# Mutating a minibinder against Regulator of RpoS

The target is Regulator of RpoS from Herbaspirillum.

Target sequence: MNKTALIAASRADESRALTEWLAFNDIDIQTAGSGNGAIEQMTHGRPDIVLAQLSMDDMSGLRLAHYLKAHDGFSAVPVILLCRDEREMKLVNGQWPAFIFEAPLNQALISELKRELVN

Starting binder: MSEEEEEVEELFERLQELFREVLGDEGSVKFPVPKTEGGREEAKKALRALIEILEEAIEEEEEEEEE

All structures and binding outcomes here come from computation, and none has been measured.

## Round 1: I to L at position 53

Q: What does this swap in the binder's second helix do?

A: The design ranks about level with the starting binder, which remains the baseline. I53 rests against target K3 and I27, while leucine keeps only K3. Contacts gained elsewhere, including binder F19 with target F101, may offset the loss.

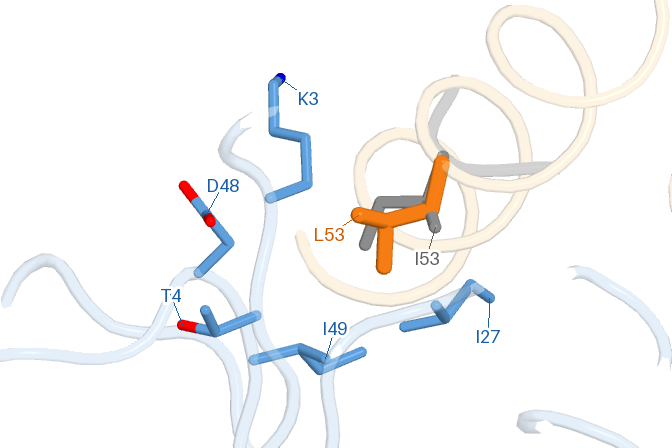
I to L at position 53, with the old side chain gray, the new one orange, and target residues including K3 and I27 blue. Here and below, any dashes link polar atoms that lie close in one sampled model; the description keeps to bonds found in a majority of the models.

## Round 2: E to G at position 42

Q: What happens when this second-helix side chain is removed?

A: The modelled interface deteriorates, and the baseline stays. Binder E42 lies against target K69, W96 and P97, forming a salt bridge with K69. The variant cannot be placed reliably, but glycine offers neither charge nor bulk and tends to loosen helices, any of which could matter.

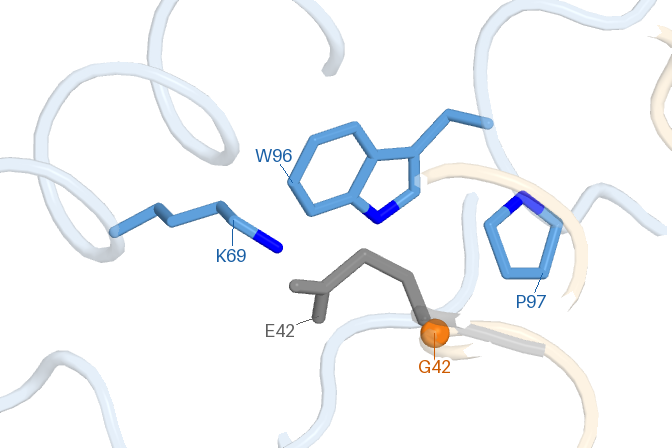
E to G at position 42, beside target K69, W96 and P97.

## Round 3: G to L at position 27, E to L at 42, I to Q at 53, L to Y at 54

Q: How does one loop mutation fare alongside three in the second helix?

A: The design ranks far worse and is dropped. Its placement is uncertain, so the causes are inferred. Leucine at 42 cannot form a salt bridge with target K69, and tyrosine may crowd target W21, where binder L54 sits. No single mutation can be blamed.

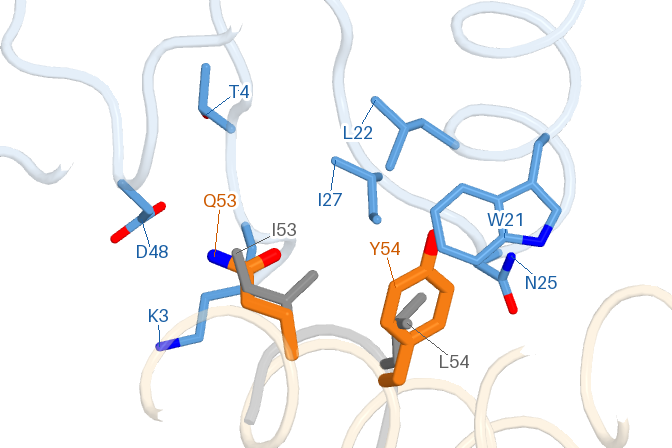
I to Q at position 53 and L to Y at 54, overlaid on the earlier pose near target K3, W21 and I27.

## Round 4: E to D at position 26, E to S at 42, A to L at 43, L to P at 54

Q: What follows from a shorter loop side chain and three second-helix replacements?

A: The set is computed to be highly unfavorable and is discarded. In the baseline, binder E26 touches target L109, A43 meets target P97, and L54 meets target W21. No dependable binding arrangement emerges for the variant. Proline in a helix and the missing charge at 42 are plausible causes.

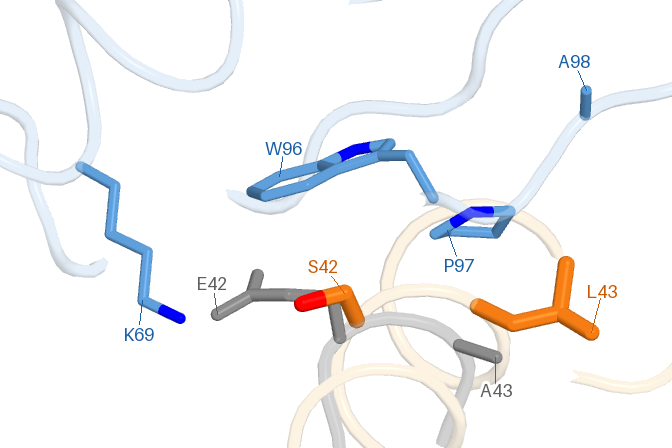
E to S at position 42 and A to L at 43, overlaid on the earlier pose near target K69, W96 and P97.

## Round 5: K to N at position 30, A to V at 46

Q: How do a neutral loop residue and a branched helix residue perform together?

A: They are far inferior by the score, so the baseline holds. Binder K30 forms salt bridges with target E86 and E102, which asparagine cannot do. Valine may also fit poorly where binder A46 meets target I80. Without a trustworthy structure, both ideas remain tentative.

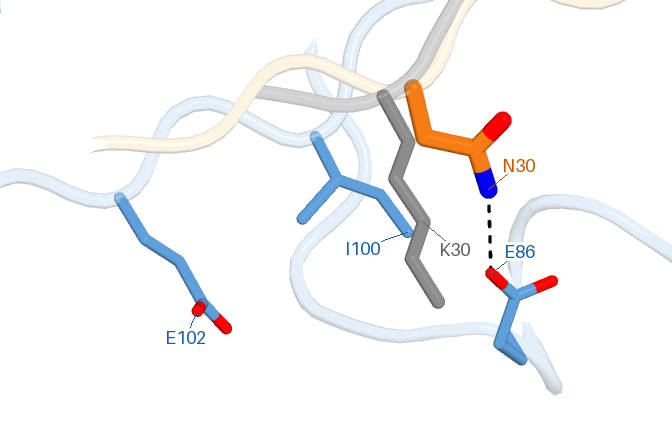
K to N at position 30, with target E86, I100 and E102.

## Round 6: G to F at position 27, S to H at 28, I to E at 53

Q: What comes of larger loop residues and an added helix charge?

A: The variant ranks worse and is set aside. Its contacts cannot be predicted with confidence. Replacing flexible glycine might disturb the neighboring backbone hydrogen bond from binder S28 to target E102, while glutamate may suit nonpolar target I27 less than isoleucine does.

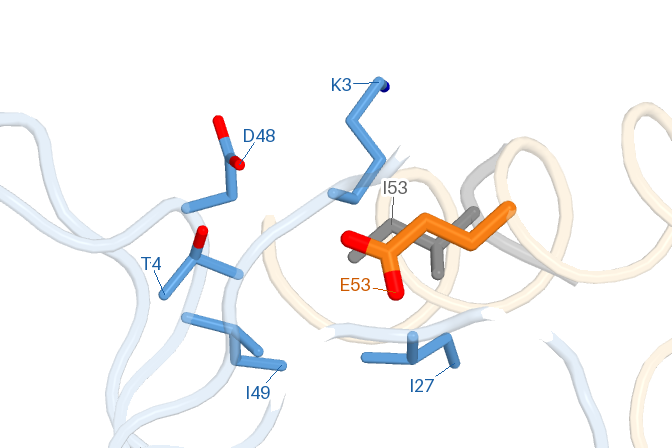
I to E at position 53, near target K3, I27 and D48.

## Round 7: K to R at position 30, A to L at 43, I to V at 53, E to F at 56

Q: How does the design respond to these loop and second-helix swaps?

A: The modelled interface deteriorates sharply, and none is kept. Arginine preserves the charge at 30, but phenylalanine cannot reproduce binder E56's salt bridge with target K3. Leucine at 43, shared with round 4, may be too large beside target P97, though there is no reliable structure to check.

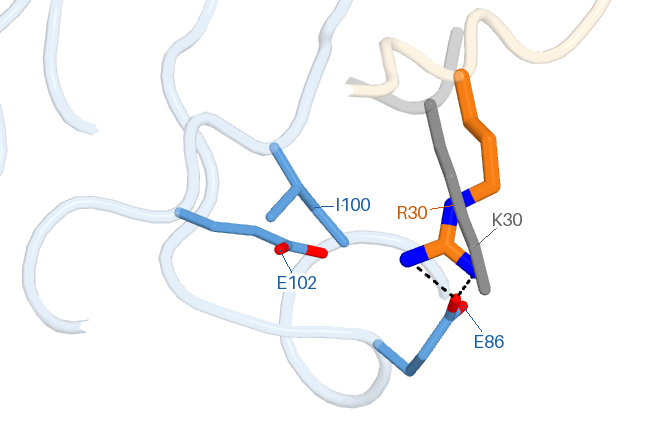
K to R at position 30, with target E86, I100 and E102.

## Round 8: P to E at position 32

Q: What does exchanging a rigid loop residue for a charged one do?

A: The design ranks better and becomes the baseline. Binder P32 presses on target M89, whereas glutamate only grazes M89 and A98. Elsewhere, binder F19 gains contact with target F101, and binder L47 with target F99. A freer loop may let the helices settle onto these aromatic rings.

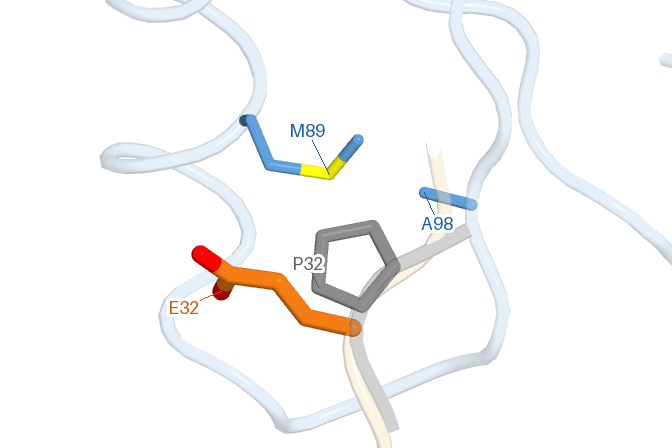
P to E at position 32, beside target M89 and A98.

## Round 9: F to M at position 19, E to K at 60, E to K at 62, E to A at 64

Q: How does a first-helix methionine combine with a less acidic second helix?

A: The modelled interface improves, and all four mutations carry forward. Binder E60 sits near the like charge of target D26, while K60 hydrogen-bonds to target N2. Relief of repulsion is a plausible contributor, although it is not isolated. Binder M19 retains the contact with target F101, and positions 62 and 64 make no lasting contact before or after.

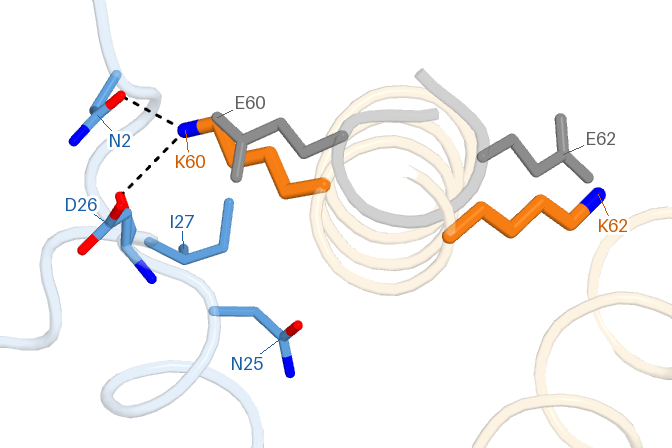
E to K at positions 60 and 62, with the old binder overlaid on the new pose and target N2 and D26 shown.

## Round 10: E to F at position 26, F to H at 31, K to A at 35, E to D at 56

Q: What do three loop mutations and a shorter helix side chain produce?

A: The result is inferior by the score and is not adopted. Binder H31 keeps target F99 but loses P97. Binder A35 preserves the backbone hydrogen bond to target G94 without lysine's packing, and binder L50 loses target F99. Sparser packing may explain the decline. Binder F26 finds no stable partner, while D56 touches target K3.

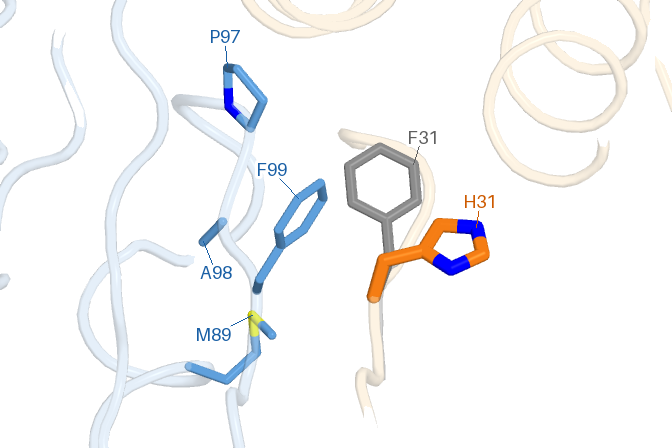
F to H at position 31, among target M89, P97, A98 and F99.

## Round 11: L to Y at position 50

Q: What does an aromatic ring midway along the second helix change?

A: The ranking hardly moves, so L50 stays. Tyrosine keeps leucine's contacts with target I49 and F99 and adds I80. However, binder F12 loses target F99, so gains and losses may cancel.

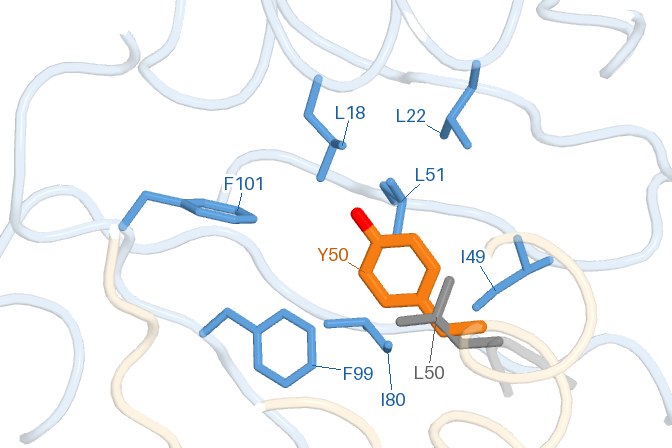
L to Y at position 50, near target I49, I80 and F99.

## Round 12: S to W at position 28, K to Y at 60

Q: How do aromatic residues fare in the loop and late in the second helix?

A: They are computed to be roughly neutral, leaving the baseline unchanged. Binder W28 keeps the hydrogen bond to target E102, which needs only backbone atoms. Binder Y60 trades the bond to target N2 for packing against D26, suggesting that lysine itself is not essential.

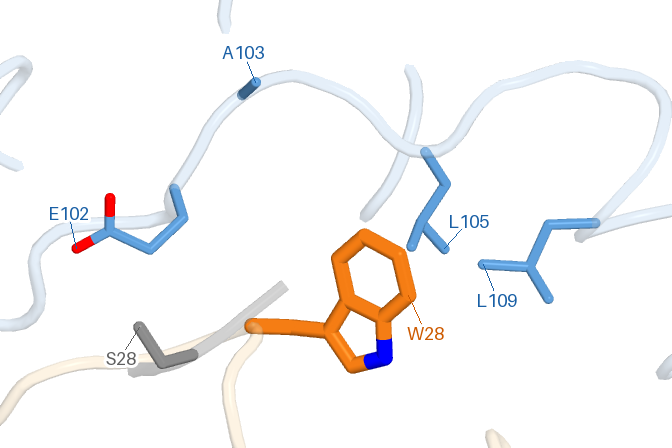
S to W at position 28, near target E102, L105 and L109.

## Round 13: F to Y at position 12, A to R at 46, A to L at 57

Q: What happens with larger side chains on both helices?

A: The design ranks far worse and is not kept. Binder F12, A46 and A57 contact target F99, I80 and N25, respectively. The variant has no dependable placement. Crowding at the alanine sites is possible and would fit round 5, but neither is tested alone.

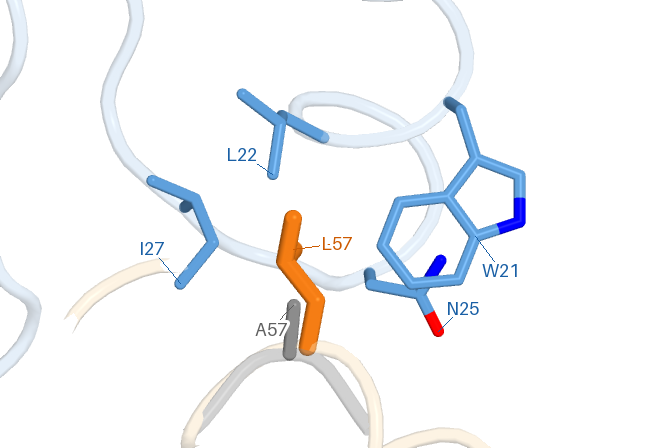
A to L at position 57, overlaid on the earlier pose near target W21, N25 and I27.

## Round 14: D to E at position 25, F to M at 31

Q: What do a longer acid and a flexible nonpolar residue do in the loop?

A: The pair is superior by the score and joins the baseline. Neither residue at 25 holds a consistent contact here. Binder M31 keeps target F99 and loses P97, as histidine does in round 10, so that loss alone is unlikely to decide either outcome. The benefit may lie elsewhere: binder M19, I53 and E56 gain target L18, L22 and I27, respectively.

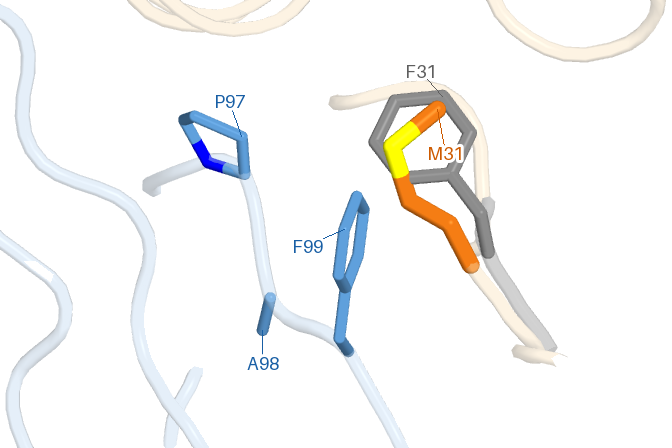
F to M at position 31, beside target P97, A98 and F99.

## Round 15: L to A at position 15, E to K at 59, E to L at 65

Q: What results from trimming a first-helix residue and replacing two second-helix acids?

A: The combination is computed to be favorable and becomes the baseline. Alanine gives up binder L15's contact with target F99, while positions 59 and 65 have no regular partner either way. Binder M19 shifts from target F101 to F99, and binder L23 and E26 gain target W21 and A17, respectively. Alanine may allow this repacking, but its role is not isolated.

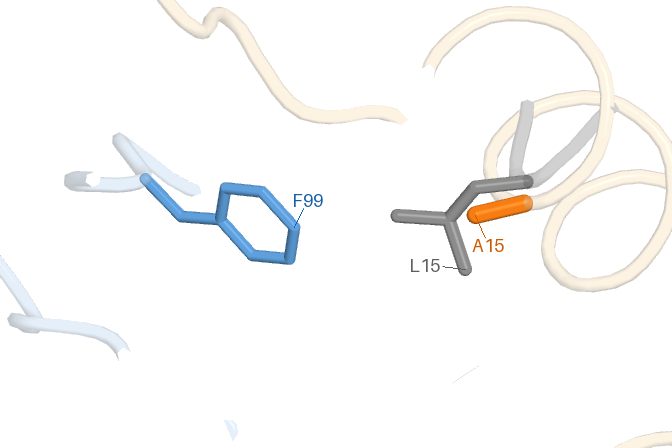
L to A at position 15, with target F99.

## Round 16: E to D at position 56, E to I at 61

Q: What if one second-helix acid is shortened and another made nonpolar?

A: The modelled interface deteriorates greatly, and the baseline stands. Binder E56 lies against target K3 and I27, whereas aspartate only brushes K3. Binder I61 loses glutamate's faint contacts with target W21 and N25. Binder M19 and L23 also lose target L18, so the harm may extend to both helices.

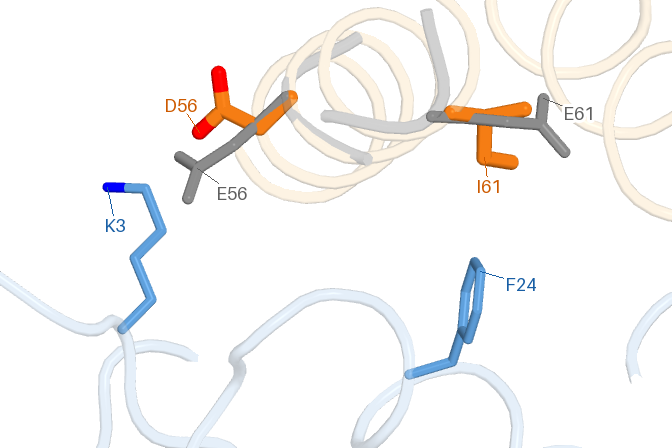
E to I at position 61 and E to D at 56, with the old binder overlaid on the new pose and target K3 and F24 shown.

## What this target wants from a binder

The best design comes from round 15 and also carries the mutations of rounds 8, 9 and 14. It ranks far better than the start, and its interface is predicted with confidence.

Final binder: MSEEEEEVEELFERAQELMREVLGEEGSVKMEVPKTEGGREEAKKALRALIEILEEAIKKEKEALEE

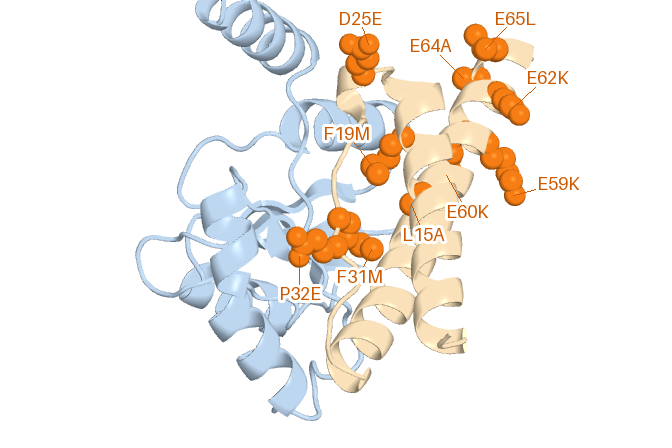
The final complex, with the target pale blue, the binder pale orange, and side chains that differ from the start as orange spheres.

The predictions favor nonpolar side chains around two target aromatics. Binder F12, M19, V29, M31, L47 and L50 cover target F99, while binder V22, L23, A57 and I58 surround target W21. Binder I53 adds packing against target L22, I27 and I49.

They also favor a loop whose backbone at positions 28, 30 and 35 hydrogen-bonds to target E102, I100 and G94. Charged binder residues K30, E42 and E52 pair with target E86, K69 and K3, respectively. Glutamate is preferred to proline at 32, and lysine or tyrosine serves at 60, near target D26.

The clearest thing to avoid is glycine in place of binder E42. With less certainty, because the mutations come in groups, the predictions disfavor enlarging binder A43, A46 or A57, neutralizing K30, shortening E56, making I53 polar, or replacing L54 with proline or tyrosine.